User: Which surface of this HEPN domain-containing protein, from unclassified Candidatus Micrarchaeota, does my nanobody cover?

Target: MKKGEVRRIHPDAAQCRALLAKAEADLKAAEDNLKAGHYNWALAIAYNAMLTAGLALMAFKGYRASSDSHHLAVVKFCASILPAETTPLTNAFNHYRVRRHDVVYGEAGSVAPSEARKAVEKARELVSIIQDKTR

Starting nanobody: QVQLQESGGGLVQAGGSLRLSCAVSGITSVFLNYYWYRQAPGKQRELVAIIDDAGRTMYADSAKGRFTISRDNTKNTVYLQMDNLKPEDTAVYYCNAVDLFGVYWGQGTQVTVSS

Modelled complex:
Amino acid sequence: MKKGEVRRIHPDAAQCRALLAKAEADLKAAEDNLKAGHYNWALAIAYNAMLTAGLALMAFKGYRASSDSHHLAVVKFCASILPAETTPLTNAFNHYRVRRHDVVYGEAGSVAPSEARKAVEKARELVSIIQDKTR
Amino acid sequence: QVQLQESGGGLVQAGGSLRLSCAVSGITSVFLNYYWYRQAPGKQRELVAIIDDAGRTMYADSAKGRFTISRDNTKNTVYLQMDNLKPEDTAVYYCNAVDLFGVYWGQGTQVTVSS
């Protein structure tokens, strides 16, 4: 992590819990939309759940993202804090951060079913690991 | 303290329009995302619209083409314009924000669409 991408704050377990509760609710919504065939929306929700869980980890550890490159700072924080065996998961998180720029309003079918399923799977895995690490 | 207060709900006939507002006070940092959720009686809360820190908008399939999320940075207010309303849009609508410090929810505003 470069200096200036995060800054120290007082750890906040209550905000960690609130962010994780939002992430979990959003994941259930993503799973429902996946089943309903709303693949673009399911991917969008899945990414937002990953972002929200990453912010929860930051609140737990006493950090916040800086004003520049906020989404990337959260990804980098997760990669630096979570165990090395989670690297495929934090790589997926970064992939969906970039992918979200390509998910364009309007066109059904721009996200393939398998892509949406993978995004929801990775989001579930990341939220679960962060839940375990913030107990 | 960041606080969110929704307004603009009410009773409207099918085919009508409403504009919901979410006034944000106590702002101390950059908001990453604003969200509108809704919860119909006996149903799970569902995400309807997102506007991110770059102003990019995304919508649930049920809302696409009828609802528009927007923000006014000078008034620190987020809006949901709802057109061509249907009875199935009846719900409590919640404003939600995520900033660099945490997550914040409004108390909700009731929208009732009569047939």
């Amino acid at each position: 992590m470069k200096k200036g991408e995060v800054r120290r704050i007082h750890p906040d377990a209550a905000q960690c819990r609130a962010l994780l509760a939002k992430a979990e609710a959003d994941l259930k919504a993503a799973e429902d939309n996946l089943k309903a065939g709303h693949y673009n929306w399911a991917l969008a929700i899945a990414y937002n759940a990953m972002l929200t869980a990453g912010l929860a980890l930051m609140a737990f550890k006493g950090y916040r993202a800086s004003s520049d490159s906020h989404h990337l700072a959260v990804v980098k924080f997760c990669a630096s804090i979570l165990p090395a065996e989670t690297t495929p998961l934090t790589n997926a998180f970064n992939h969906y951060r970039v992918r979200r720029h390509d998910v364009v309003y309007g066109e059904a079918g721009s996200v393939a079913p398998s892509e949406a399923r993978k995004a929801v799977e990775k989001a579930r895995e990341l939220v679960s690991i962060i839940q375990d690490k913030t107990r | 303290q960041v606080q969110l207060q929704e307004s603009g709900g009410g009773l409207v006939q099918a085919g009508g329009s409403l504009r919901l507002s979410c006034a944000v006070s106590g702002i101390t940092s950059v908001f990453l995302n604003y969200y509108w959720y809704r919860q119909a009686p006996g149903k799970q809360r569902e995400l309807v619209a997102i506007i991110d820190d770059a102003g990019r908008t995304m919508y649930a399939d049920s809302a696409k083409g009828r609802f528009t999320i927007s923000r006014d940075n000078t008034k620190n207010t987020v809006y949901l314009q709802m057109d061509n309303l249907k009875p199935e849009d009846t719900a409590v609508y919640y404003c939600n924000a995520v900033d660099l410090f945490g997550v914040y929810w409004g108390q909700g505003t009731q929208v009732t669409v009569s047939s």

Reply: It covers a mostly helical face that includes target Lys22, Trp41, Asn48 and Leu55, plus a loop bearing His70. Numbering is sequential along each chain, with no antibody scheme. All structures and outcomes here are computed predictions, untested by experiment.

User: Rate Y35D+L100Y+G102D as positive, negative or null for predicted affinity.

Reply: Strongly negative, most likely. In the starting design, our reference, CDR1 Tyr35 lies against target Lys22 and hydrogen-bonds to Asn48. Losing that ring may hurt, but the candidate cannot be placed reliably, so the cause is uncertain.

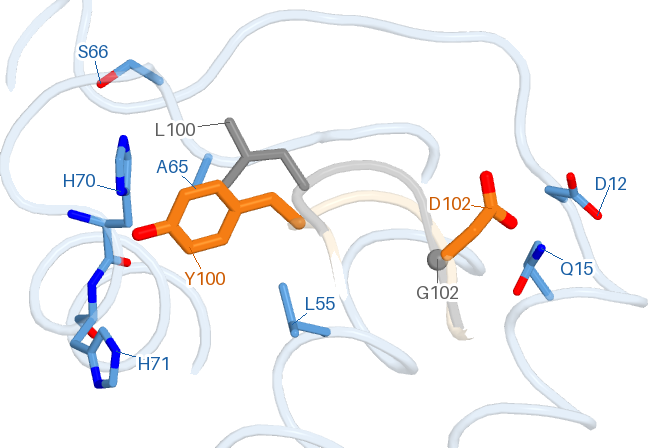
L100Y and G102D are laid onto the earlier pose near target Gln15 and His70, with old side chains gray, new ones orange and target residues blue. The close-ups each come from a single predicted structure, whose polar contacts are dashed; the text counts only contacts that most of the models share.

User: Should L32R+G102K bind more tightly or more loosely than the reference?

Reply: More loosely, by prediction. CDR1 Leu32 rests on target Leu55 and His70, a partly greasy spot that may not suit charged arginine. No dependable pose emerges to confirm this.

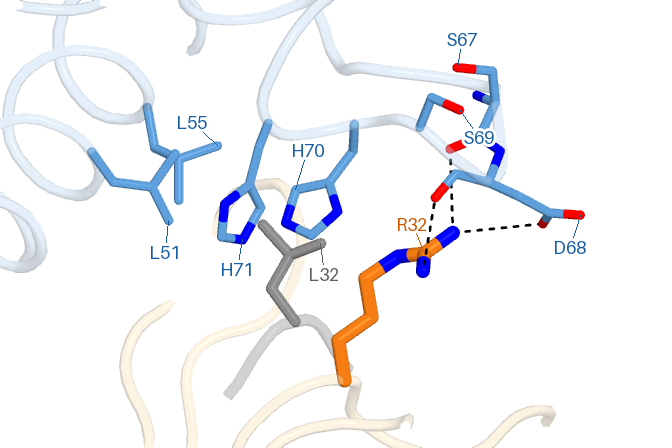
L32R is shown beside target Leu51, Leu55 and His70.

User: Is R56Q+F101G predicted to weaken binding?

Reply: No, it is predicted to strengthen it greatly, and this candidate becomes the reference. In CDR2, Arg56 hydrogen-bonds to the backbone of target Arg100, whereas Gln56 bonds to target His101 and touches Tyr105. In CDR3, Gly101 gives up phenylalanine's packing against target Arg64. Binder Asp52 gains a salt bridge to target Arg100, so removing a nearby positive charge may help, though neither edit is tested alone.

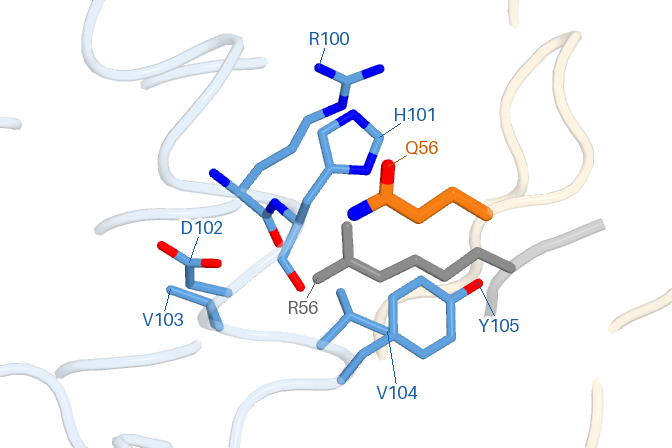
R56Q is shown with target Arg100, His101 and Tyr105.

User: Relative to that reference, is N33M+D53E+L100S modelled as tighter or looser?

Reply: Tighter in the prediction, so all three edits carry forward. CDR1 Met33 trades a hydrogen bond to target Asn48 for hydrophobic contact with Leu51. The longer Glu53 in CDR2 bonds to target His71 as well as His70. CDR3 Ser100 sheds leucine's packing against target Leu55, Met58 and Arg64. Their contributions cannot be separated.

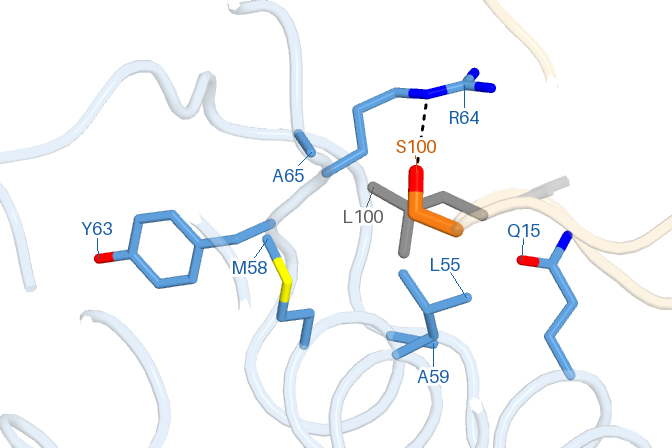
L100S is shown among target Leu55, Met58 and Arg64.

User: Is A54S+Q56G+T57A positive, negative or null for computed affinity?

Reply: Positive, most likely, making this the reference. Binder Gln56 leans on target His101, while Gly56 hydrogen-bonds through its backbone to target Tyr105. Glycine's flexibility may let CDR2 settle there, although binder Ser54 and Ala57, which only graze the target, could contribute.

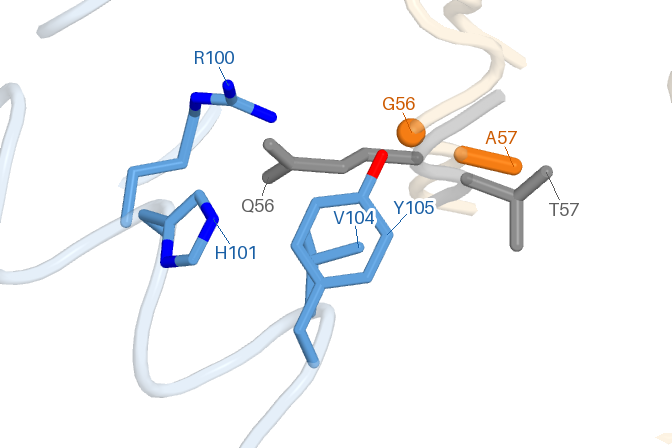
Q56G and T57A appear near target His101, Val104 and Tyr105.

User: Would you expect G101Y+Y104H to bind more tightly or more loosely?

Reply: Neither; it is predicted to bind about as well, so the reference stays. Binder Tyr101 exchanges glycine's backbone hydrogen bond to target Gln15 for packing against Ile9 and Arg64, perhaps an even trade. Binder position 104 makes no lasting contact either way.

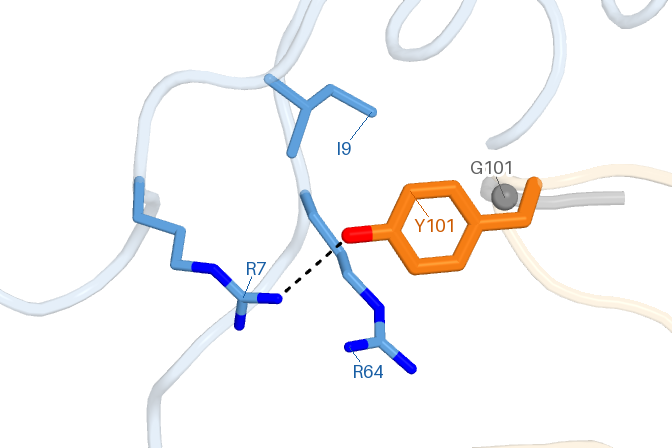
G101Y is shown with target Arg7, Ile9 and Arg64.

User: Does E53T+V98L+S100L weaken predicted binding?

Reply: Yes, the predicted loss is large. Binder Thr53 seems too short to keep glutamate's bonds to target His70 and His71. In CDR3, position 98 shifts from target Lys22 to Leu55, and Leu100 contacts target Arg64, Ala65 and His70 but lacks the bond that serine now makes to the target Tyr63 backbone. Greasy contacts apparently fail to replace the polar ones.

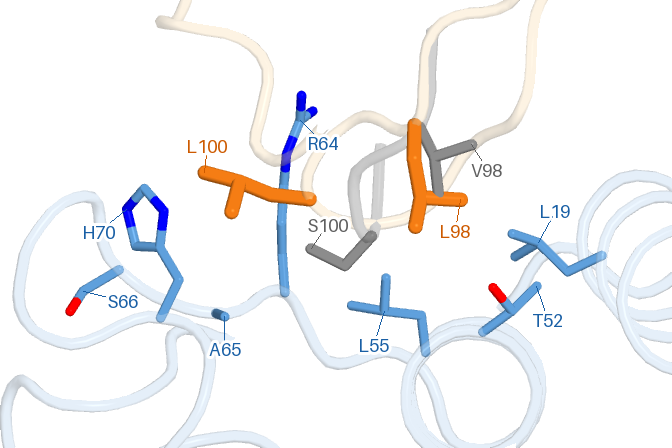
S100L and V98L appear near target Leu55 and Arg64, with the old binder laid onto the new pose.

User: Is V30I+D99N a tighter or looser binder in the prediction?

Reply: Neither; computed affinity roughly matches the reference. Neutral Asn99 in CDR3 loses aspartate's salt bridge to target Arg64, suggesting that the bridge is dispensable. CDR1 Ile30 has no stable partner, and valine there only brushes the target.

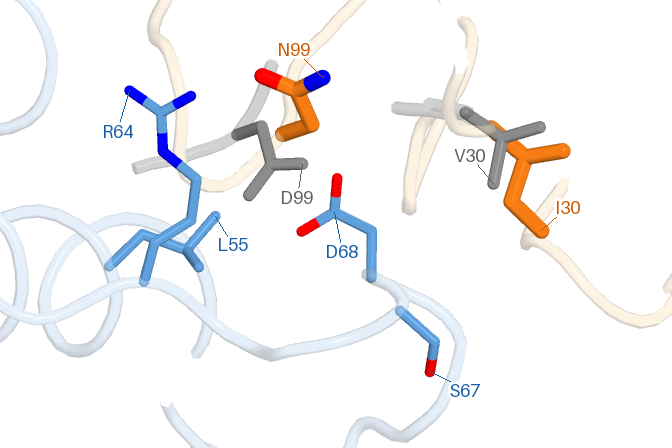
D99N and V30I are shown with target Leu55 and Arg64.

User: How does E53S+A57L+S100M rate for expected affinity?

Reply: Very negative, most likely. Binder Ser53 loses the bonds to target His70 and His71. Binder Met100 packs against target Leu55, Met58, Ala59 and Arg64 but has no hydroxyl for the Tyr63 backbone, while binder Leu57 remains peripheral. Binder Tyr37 also loses its bond to target Asp26. Lost hydrogen bonds are again a plausible cause.

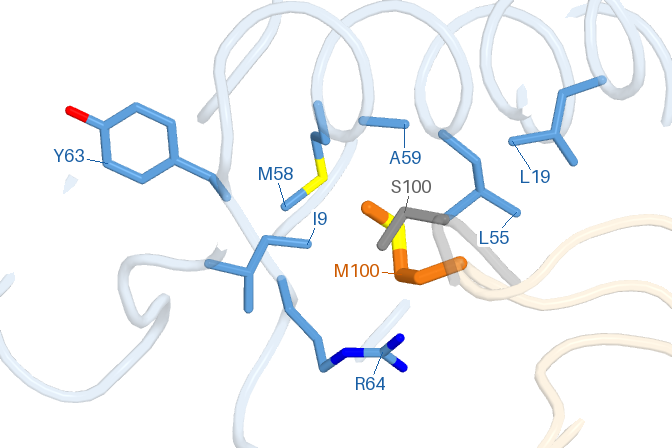
S100M is shown among target Leu55, Met58, Tyr63 and Arg64.

User: Is V30I+F31I expected to hold the target more tightly or more loosely?

Reply: Neither; modelled binding is about the same. Both CDR1 positions have little or no target contact before or after, which may explain their tolerance.

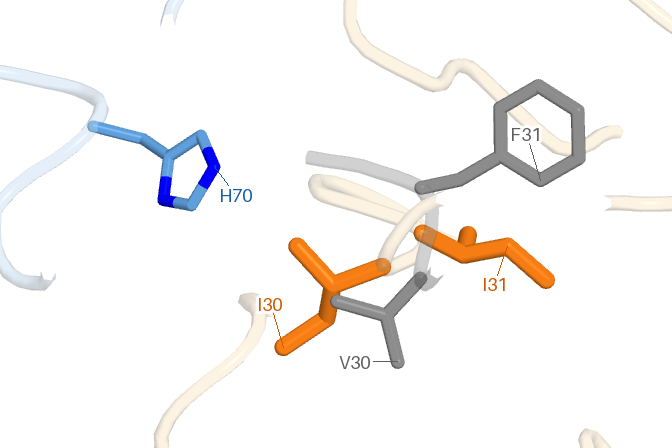
F31I and V30I are shown with target His70.

User: Does I50L+G56D weaken modelled binding?

Reply: No, predicted binding looks unaffected. Leu50 in CDR2 preserves isoleucine's packing against target Trp41 and Asn48. Binder Asp56 still hydrogen-bonds to target Tyr105 and also rests against it and Val104, so glycine is apparently not essential.

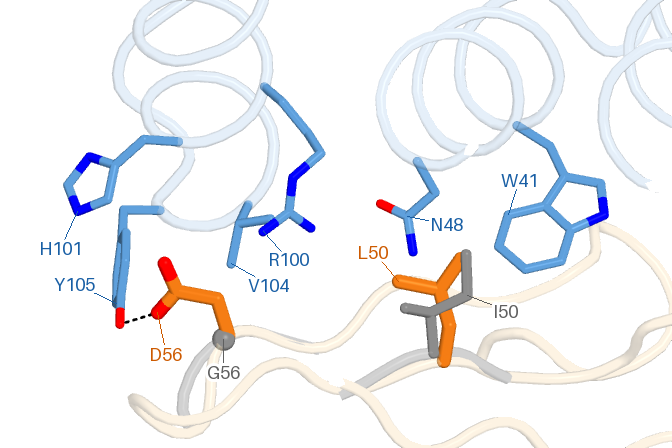
G56D and I50L appear with target Trp41, Asn48 and Tyr105.

User: Against the reference, is A57P+Y59L+V103E computed to be tighter or looser?

Reply: Neither; expected affinity is similar. Binder positions 57 and 59 still only skim the target. CDR3 Glu103 retains valine's contact with target Lys22, without forming a salt bridge, and loses the one with Leu19. Binder Gly101 also loses its bond to target Gln15, seemingly at little cost.

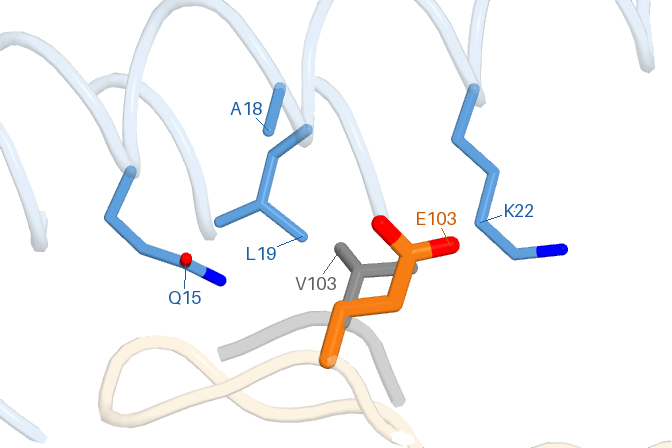
V103E is shown beside target Leu19 and Lys22.

User: Rate the predicted effect of I50N+N96F+V98I on affinity.

Reply: Strongly negative, most likely. In the reference, binder Ile50 sits against target Trp41, while CDR3 Asn96 bonds to target Lys22 and binder Val98 packs against it. Polar Asn50 could spoil the first patch and bulky Phe96 the second, but without a trustworthy pose this is conjecture.

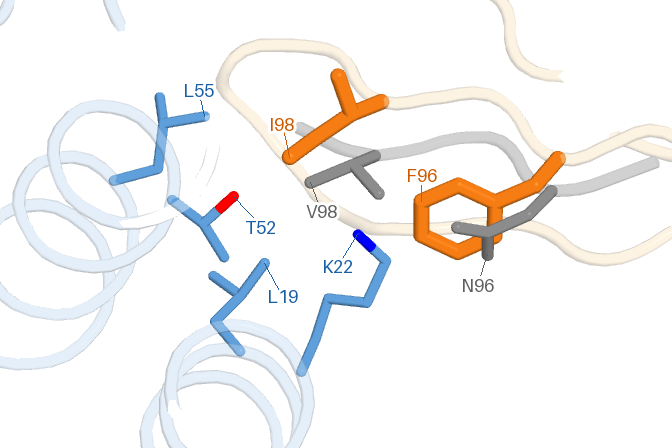
V98I and N96F are shown near target Leu19, Lys22 and Leu55.

User: Does L32I+E53K+Y59F come out binding more tightly or more loosely in the prediction?

Reply: Neither; it is expected to bind about as well. Binder Ile32 keeps target Leu55 and His70 but loses Leu51, and binder Phe59 stays marginal. Despite its reversed charge, binder Lys53 bonds to target His70 and the Ser67 backbone. Reach and hydrogen bonding may therefore matter more than charge here.

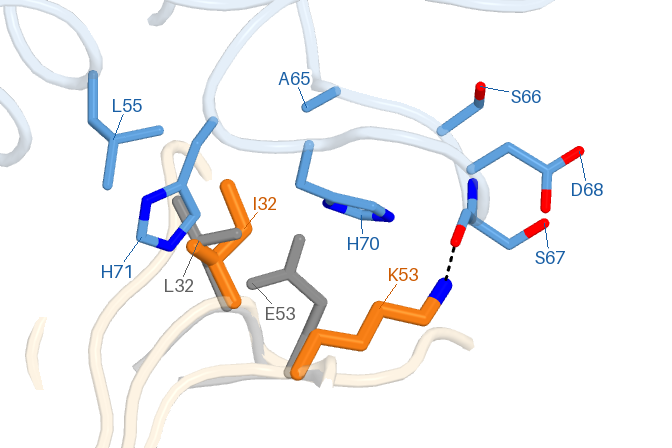
L32I and E53K appear with target Leu55, Ser67 and His70.

User: Is Y35E+D52Q+Y59L expected to weaken binding?

Reply: Yes, predicted binding falls sharply. Binder Glu35 keeps the bond to target Asn48 and forms a salt bridge with Lys22, but loses the ring's packing and brings negative charge near target Asp26. Binder Gln52 bonds to target His71 but forfeits the Arg100 salt bridge. Either could be responsible, more plausibly than Y59L, which an earlier candidate tolerates.

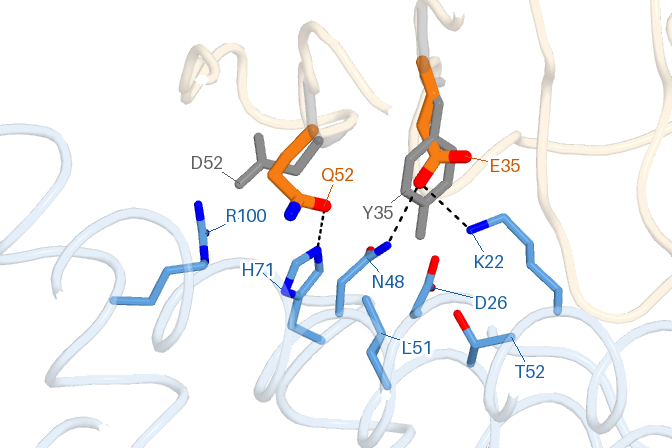
Y35E and D52Q are shown with target Lys22, Asp26, His71 and Arg100.

User: Is V30D+D52P+M58F predicted to be tighter or looser than the reference?

Reply: Looser, as modelled. Binder Pro52 loses the salt bridge to target Arg100 and most contact with His71, a plausible cause. However, CDR2 Phe58 also changes partners, keeping target Trp41, Ala44 and Val104 while swapping Val103 for Arg100. Binder Asp30 hardly reaches the target.

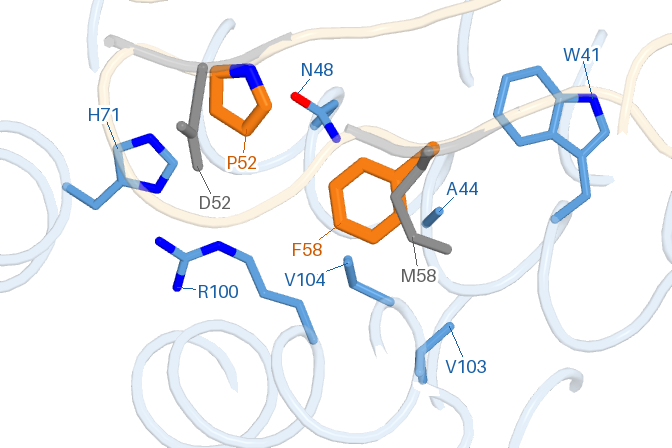
M58F and D52P appear with target Trp41, His71 and Arg100.

User: Which design comes out best overall?

Reply: The one carrying R56Q+F101G, then N33M+D53E+L100S, then A54S+Q56G+T57A. It is predicted to bind far better than the start, with a confidently modelled interface.

Its sequence: QVQLQESGGGLVQAGGSLRLSCAVSGITSVFLMYYWYRQAPGKQRELVAIIDESGGAMYADSAKGRFTISRDNTKNTVYLQMDNLKPEDTAVYYCNAVDSGGVYWGQGTQVTVSS

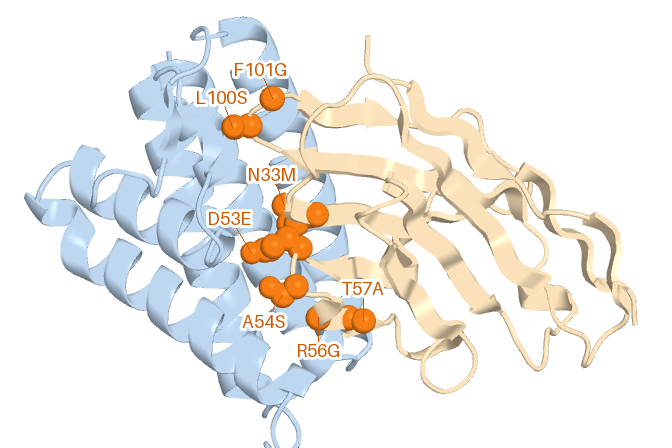
The whole final complex shows the target in pale blue and the binder in pale orange, with side chains that differ from the start as orange spheres.

User: What does this target want from a binder?

Reply: The predictions favor hydrophobic side chains at binder 32 and 33 against target Leu51 and Leu55, and at binder 47, 50 and 58 around target Trp41. They favor keeping binder Tyr35, Tyr37, Asn96 and Val98 around target Lys22, and binder Asp52 opposite target Arg100. Binder 53 seems to need a long polar side chain reaching target His70, binder 56 a hydrogen bond to target Tyr105, and binder 100 a small polar group for the target Tyr63 backbone.

They disfavor candidates with an acid at binder 35, arginine at 32, no acid at 52, serine or threonine at 53, or bulk at 96 or 100. Because the edits come in groups, each of these preferences remains an inference.